A binder for this site on heat shock protein C from Cyanophyceae faces two kinds of chemistry at once. Glutamates, whose charges are costly to take out of water, lie among leucines and aromatic rings that favor burial, and one small protein has to accommodate both. The structures here are computed, and every effect on binding is a model's estimate rather than a measurement.

The target sequence: MNMVERFNTVKTEVIKWRDFTLNSEIYDLSHLNAHSVEYLDNRDENNLIPYKFIVTYGLHCFTKELQELTKEESQLLMYNAPRESRPFNFERYYLSKQLPEIIKALGQSTTLVCHAGYGNYAIVKVVDSEGVEVDYFVVFRVFKETKKLRLHVTSAYPKDEGIGKIKKVNFFVIAKNLLNNKKLPKP

The starting design, a 66-residue minibinder: MDMPAVLQAVKGRTIAIRRQFMGHQVHKYLGARPAQQVFKMPDASLEKLFAFILKATDEEIEEYFK

Co-folded model of the target and the binder:
């Protein structure tokens, strides 16, 4: 019995994603396995601050409830995570392959993120693959757990319209406050 | 490519499931850009494309997405 590792803040959190199988075809999800990322906060050239985050990705990054599906069709696509089941979604799955790179890219001094309510933040990334641009919304939370900085991607999905005029904050302001046990920026 | 056969197996399913399977098949054989077109196209266009692919040759499918 392994009782050493616990990630309690996100109760549905998964460290390693099991492959999805449909009609004997396997869809690898390991790009969404937990990983670390390091950022260097260089906003002050005379005081560089390193951050190390442990990153996890949630089920909603590659699943979607579609009201149009029959019960049978939903079950055909069902992905059963430890605490939640949702239909696998190919569009989200393929886009989710961009997520590790998008999260790595947060570590630029000019990165702004949107407030998304209830302690969440969001970024919008224009994803260009072979000339097709898609607004890709990445919703995430940051928190400190067992003295480690955590970043959990709650969901990620394409959206045809922007998020409007939502207040933004520099990501490194968020990271620094979290590191120093200060309250996160409010809208 | 086996795209017509896979789509034949989902013929008669809701347009949502047909979109998912068609988008996936297009991604598998033709890449991300054509697949994104399928995922985003209006339902009416999807119906026409689905019917077209069921009877198309590989070359006709490739030409459609060129």
């Amino acid at each position: 019995m392994n009782m050493v590792e616990r990630f309690n803040t996100v109760k549905t959190e998964v460290i390693k994603w099991r492959d999805f199988t449909l009609n004997s075809e396997i869809y690898d999800l390991s790009h969404l396995n937990a990983h670390s990322v390091e950022y260097l906060d260089n906003r002050d050239e005379n005081n560089l601050i390193p951050y190390k985050f442990i990153v996890t990705y949630g089920l909603h990054c590659f699943t979607k409830e579609l009201q149009e599906l029959t019960k049978e069709e939903s079950q055909l696509l069902m992905y059963n995570a430890p605490r939640e089941s949702r239909p696998f979604n190919f569009e989200r799955y393929y886009l989710s392959k961009q997520l590790p790179e998008i999260i790595k890219a947060l570590g630029q001094s000019t990165t702004l993120v949107c407030h998304a309510g209830y302690g969440n933040y969001a970024i919008v990334k224009v994803v260009d693959s072979e000339g097709v641009e898609v607004d890709y919304f990445v919703v995430f939370r940051v928190f400190k757990e067992t003295k480690k900085l955590r970043l959990h991607v709650t969901s990620a999905y394409p959206k045809d319209e922007g998020i409007g005029k939502i207040k933004k904050v520099n990501f490194f302001v968020i990271a620094k406050n979290l590191l120093n046990n200060k309250k996160l920026p409010k809208p | 490519m086996d795209m017509p056969a896979v789509l034949q197996a989902v013929k008669g399913r809701t347009i949502a499931i047909r979109r998912q399977f068609m988008g996936h098949q297009v991604h598998k054989y033709l890449g991300a850009r054509p697949a994104q077109q399928v995922f985003k196209m209006p339902d009416a266009s999807l119906e026409k494309l689905f019917a077209f692919i069921l009877k198309a040759t590989d070359e006709e499918i490739e030409e459609y997405f060129k």

The binder meets the target with a loop and its second and third helices. Each candidate is compared with the parent, the best design up to that point.

## Candidate 1: R13E

Per the model, R13E moves binding downward from the parent. Arg13, in the binder's loop, forms a salt bridge with target Glu72 and rests against Glu73. With glutamate there, the model cannot place the binder reliably, plausibly because a negative charge now faces two others.

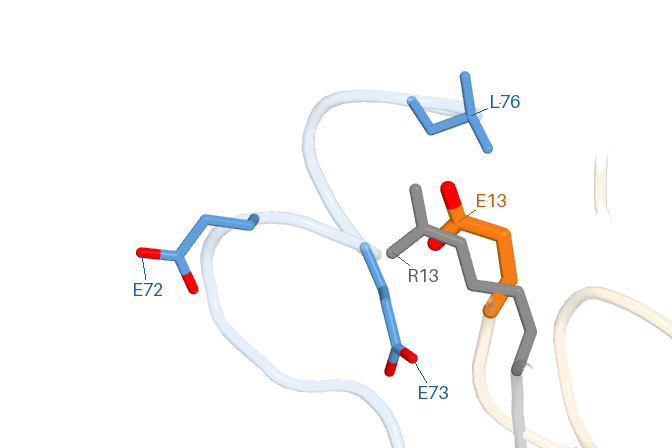
R13E beside target Glu72, Glu73 and Leu76, with the old side chain in gray, the new one in orange and target residues in blue. Dashes in these pictures mark polar contacts in a single prediction; the text counts only contacts that most of the models share.

## Candidate 2: P34Q

With P34Q, the binder is expected to bind about as tightly as before. Neither proline nor glutamine keeps a steady contact with the target from this spot in helix 3, which probably explains the indifference. Pro34 stays.

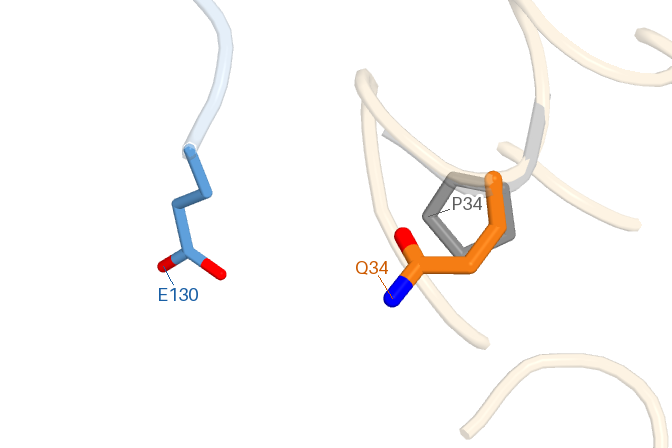
P34Q, shown with target Glu130.

## Candidate 3: R33K

The predicted effect of R33K is that binding gets neither stronger nor weaker. Arg33, in the binder's helix 3, lies against target loop residues Glu130 and Val132, while lysine only grazes Ser129 and Glu130. Keeping a positive charge near the glutamate may matter more than close packing. The parent is unchanged.

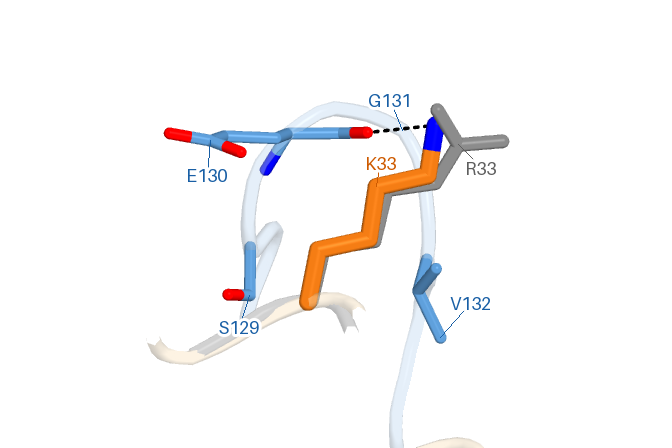
R33K with the target loop from Ser129 to Val132.

## Candidate 4: R13S

For R13S, the model predicts impaired binding. Serine is uncharged and too short to replace arginine's salt bridge to target Glu72, and no dependable binding arrangement emerges. This suggests that the arginine contributes something of its own, since losing it hurts even without added repulsion.

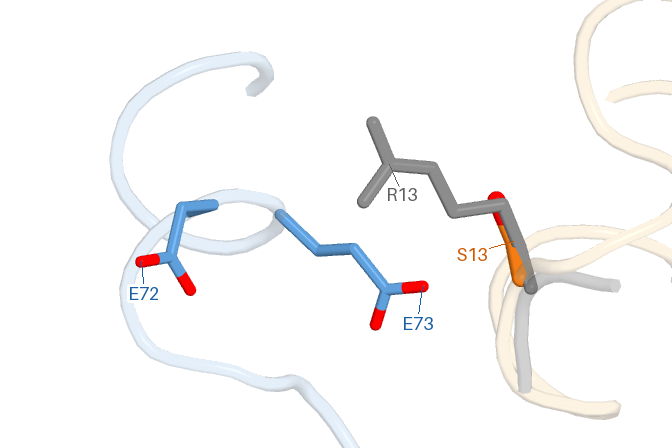
R13S beside target Glu72 and Glu73.

## Candidate 5: R33I

Given R33I, the candidate is expected to fall far short of the parent in binding. Arginine's contacts with target Glu130 and Val132 give way to an uncertain complex. Since lysine is tolerated, the position seems to suit a long, flexible, positive side chain better than a branched hydrocarbon.

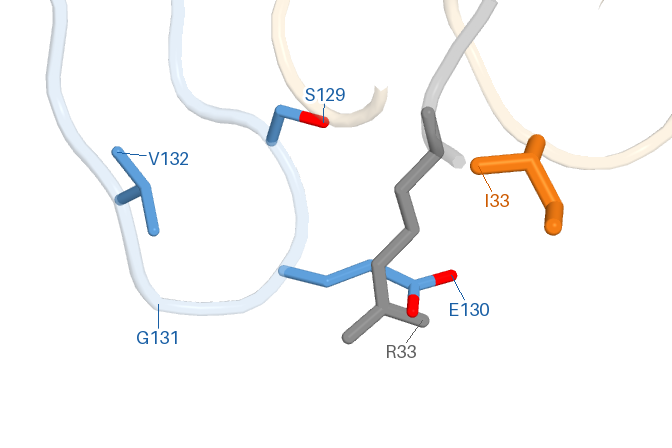
R33I with target Ser129, Glu130, Gly131 and Val132.

## Candidate 6: Q20M

Q20M is a predicted loss for binding. Gln20, in the binder's helix 2, hydrogen-bonds to the backbone of target Phe90. Methionine has similar reach but no amide to make that bond, which may be why the model no longer settles on a placement. The starting design remains the parent.

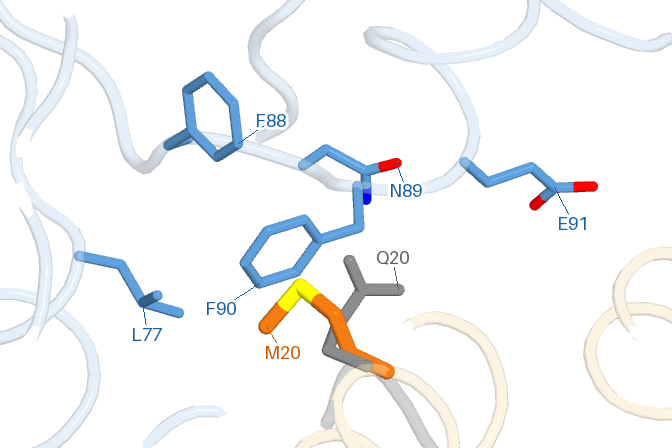
Q20M among target Leu77, Phe88, Asn89, Phe90 and Glu91.

## Candidate 7: Q36F

After Q36F, modelled binding moves upward. Gln36, in the binder's helix 3, hydrogen-bonds to target Glu91 and touches Val132 and Val134. Phenylalanine gives up that bond and sits against Glu91, Tyr94, Leu95 and Val132. Covering this largely nonpolar patch apparently repays the lost polar contact. Q36F is carried forward into the new parent.

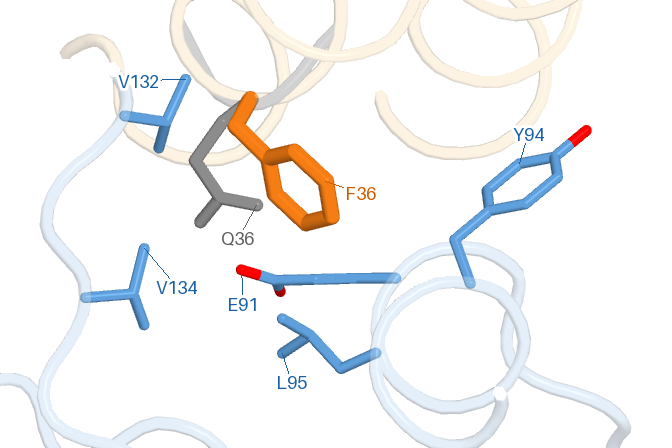
Q36F among target Glu91, Tyr94, Leu95, Val132 and Val134.

## Candidate 8: F39H

With F39H, the binder is expected to bind much less tightly. Binder Phe39, one helical turn beyond Phe36, nestles against target Phe90, Glu91 and Tyr94. Histidine leaves the docking in doubt. Its ring is smaller and more polar, and probably a poor partner for the two target aromatics.

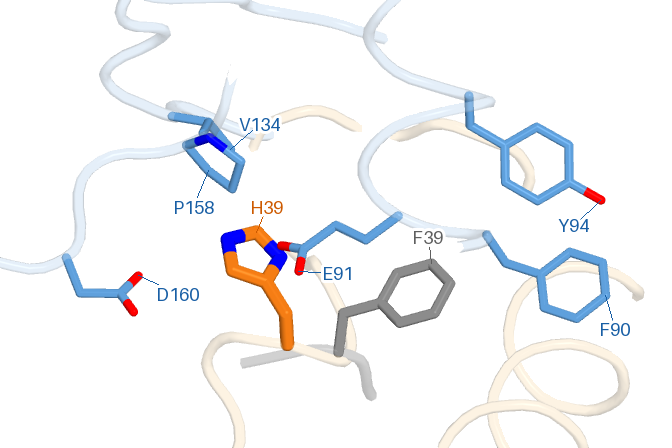
F39H laid onto the parent's pose, with target residues including Phe90, Glu91 and Tyr94.

## Candidate 9: R33K

On the parent carrying Phe36, R33K is expected to leave binding about where it is. Lysine keeps the contact with target Glu130 and drops the one with Val132, suggesting again that the glutamate is the partner that counts. Arg33 is retained.

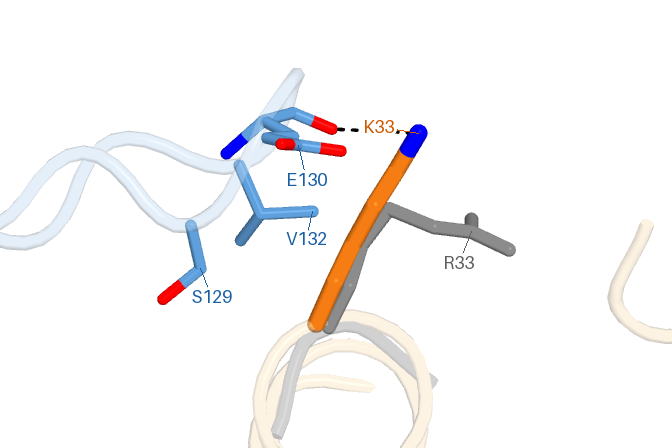
R33K with target Ser129, Glu130 and Val132.

## Candidate 10: R13E

The model's prediction for R13E in this parent is severely impaired binding. The arginine that pairs with target Glu72 and leans on Glu73 is gone, and the binder's position is again unresolved. Binder Phe36 evidently cannot offset the likely repulsion at the loop.

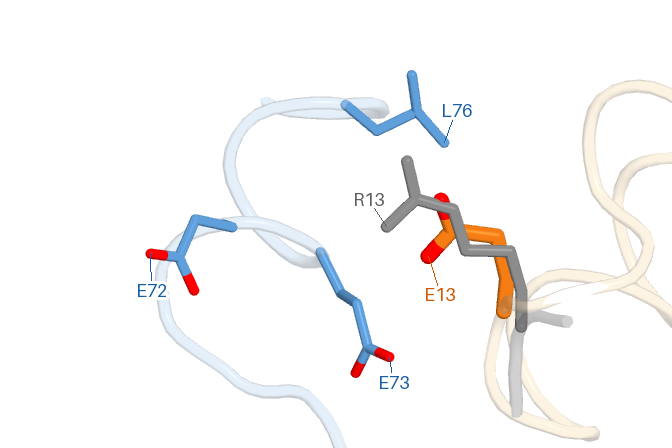
R13E beside target Glu72, Glu73 and Leu76.

## Candidate 11: K40F

Given K40F, binding is expected to fall well below the parent's. Lys40, in the binder's helix 3, only brushes target Glu91 in this parent, so its contacts alone do not explain the drop or why the variant lacks a reliable pose. In the starting design, however, it forms salt bridges with target Glu91 and Asp160, and such acidic surroundings may be inhospitable to a bulky, uncharged ring.

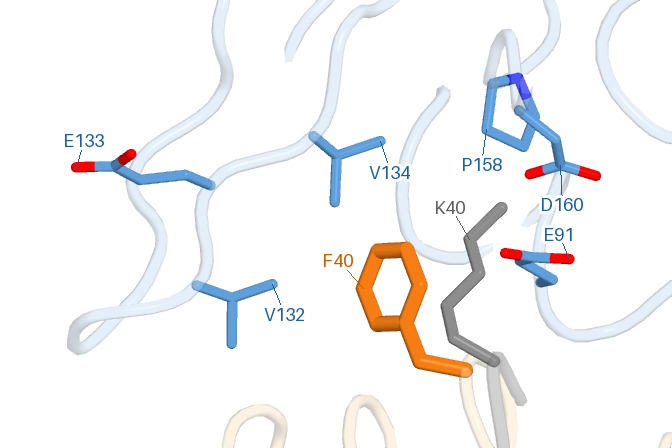
K40F laid onto the parent's pose, with target residues including Glu91, Pro158 and Asp160.

## Candidate 12: I17Y

I17Y is a large predicted gain for binding. Ile17, in the binder's helix 2, contacts target Leu69, Glu73 and Leu77. Tyrosine keeps these partners and reaches Leu76, while binder Phe21 loses its own contact with that leucine. The broad ring probably covers the leucine cluster more fully, with a hydroxyl that can tolerate its polar edge. The parent now carries I17Y/Q36F.

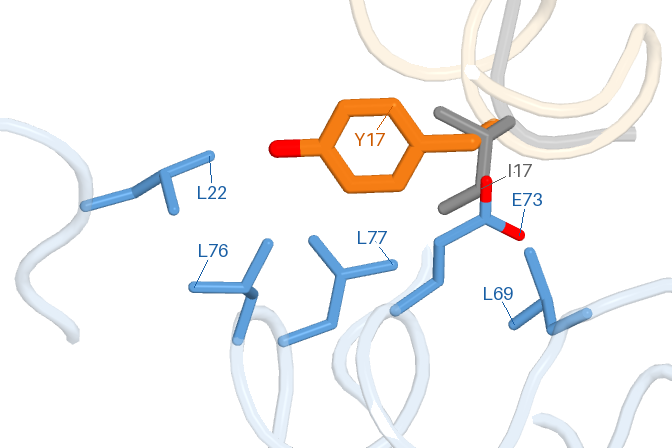
I17Y among target Leu22, Leu69, Glu73, Leu76 and Leu77.

## Candidate 13: K40R

Per the model, K40R moves binding neither up nor down to any real extent. In the current parent, binder Lys40 forms salt bridges with target Glu91 and Asp160, and arginine does the same. Either positive side chain seems to serve, and Lys40 stays.

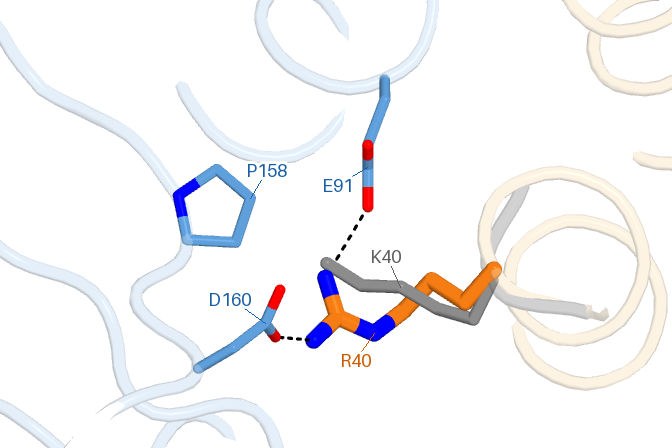
K40R with target Glu91, Pro158 and Asp160.

## Candidate 14: F36W

With F36W, the binder is expected to hold the target less tightly. Binder Phe36 now rests on target Glu91 and Leu95, and tryptophan keeps both while adding Val132. The contacts do not account for the decline, though the larger ring may fit less comfortably. Phe36 remains.

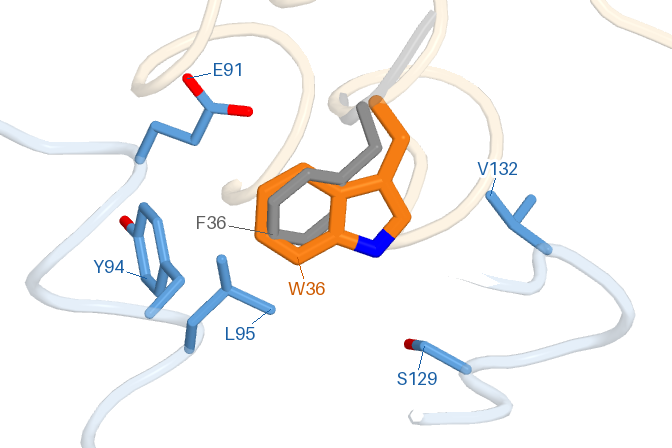
F36W among target Glu91, Tyr94, Leu95, Ser129 and Val132.

## Candidate 15: F39Y

The predicted effect of F39Y is weaker binding. Tyrosine preserves phenylalanine's contacts with target Phe90 and Glu91 but loses the one with Tyr94. Accommodating the hydroxyl may displace the ring, and as with histidine, added polarity seems unwelcome here.

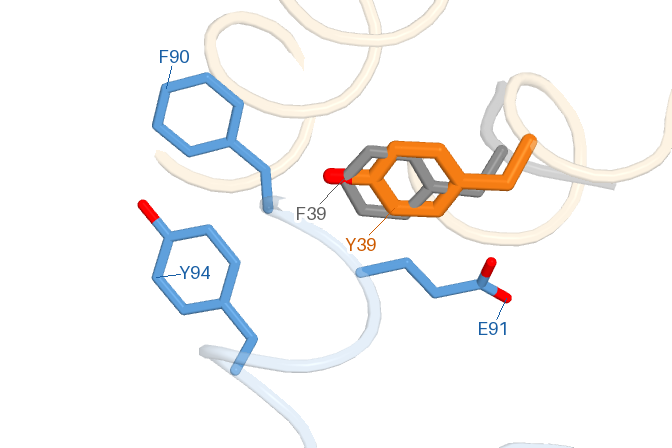
F39Y beside target Phe90, Glu91 and Tyr94.

## Candidate 16: F21I

For F21I, the model predicts improved binding. In this parent, Phe21 of the binder's helix 2 merely skims target Asn23. Isoleucine makes similarly faint contact with target Leu22 and Phe90, and neighboring binder Gln20 gains packing against target Asn89. The direct contacts explain little, but a smaller side chain may let the helix seat better. F21I joins the parent.

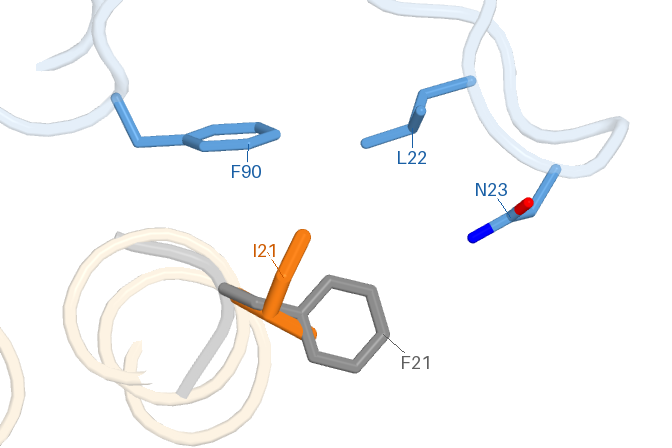
F21I with target Leu22, Asn23 and Phe90.

## Candidate 17: F39K

Given F39K, the candidate is expected to trail the parent in binding by a wide margin. Lysine abandons target Phe90, Glu91 and Tyr94 for a salt bridge with Asp128, plus packing and a backbone hydrogen bond with Glu130.

The binder shifts as well. Its Val38 gains a backbone hydrogen bond to target Glu130, and its Ile21 settles against Phe90. Meanwhile, binder His24 loses hydrogen bonds to target Glu25 and Tyr94, and binder Gln20 parts from Asn89. The new interactions apparently cannot replace the aromatic packing and hydrogen bonds given up, so Phe39 stays.

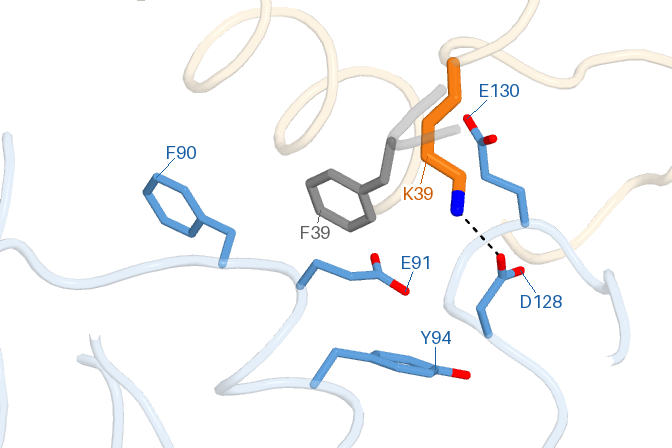
F39K with target Phe90, Glu91, Tyr94, Asp128 and Glu130.

## The resulting design

The best design in the series carries I17Y/F21I/Q36F. Its interface is modelled with confidence, and its predicted binding is far better than the starting design's.

Its sequence: MDMPAVLQAVKGRTIAYRRQIMGHQVHKYLGARPAFQVFKMPDASLEKLFAFILKATDEEIEEYFK

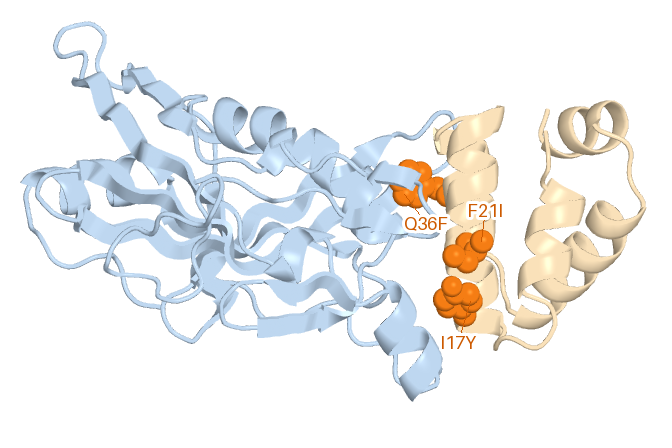
The whole final complex, with the target in pale blue, the binder in pale orange and the side chains of I17Y/F21I/Q36F as orange spheres.

## What this target wants

The predictions favor well-fitted aromatic rings on the target's nonpolar patches. Binder Tyr17 covers target Leu69, Leu76 and Leu77, binder Phe36 meets Glu91 and Leu95, and binder Phe39 lies against Phe90 and Tyr94. Size alone is no guide, as phenylalanine is preferred to tryptophan at position 36 and, with Tyr17 present, isoleucine to phenylalanine at 21.

Around those rings, they favor long, positive side chains facing the target's acids: arginine at binder position 13 for Glu72, and either arginine or lysine at 33 for Glu130 and at 40 for Glu91. Binder Gln20 supplies a hydrogen bond to the backbone of target Phe90. The binder's Thr14, His24 and Lys28 also make polar contacts, though no candidate tests them.

The changes to avoid, by these predictions, are removing the positive charge at binder positions 13, 33 or 40, trading the amide at 20 for a nonpolar side chain, and adding polarity or charge at 39.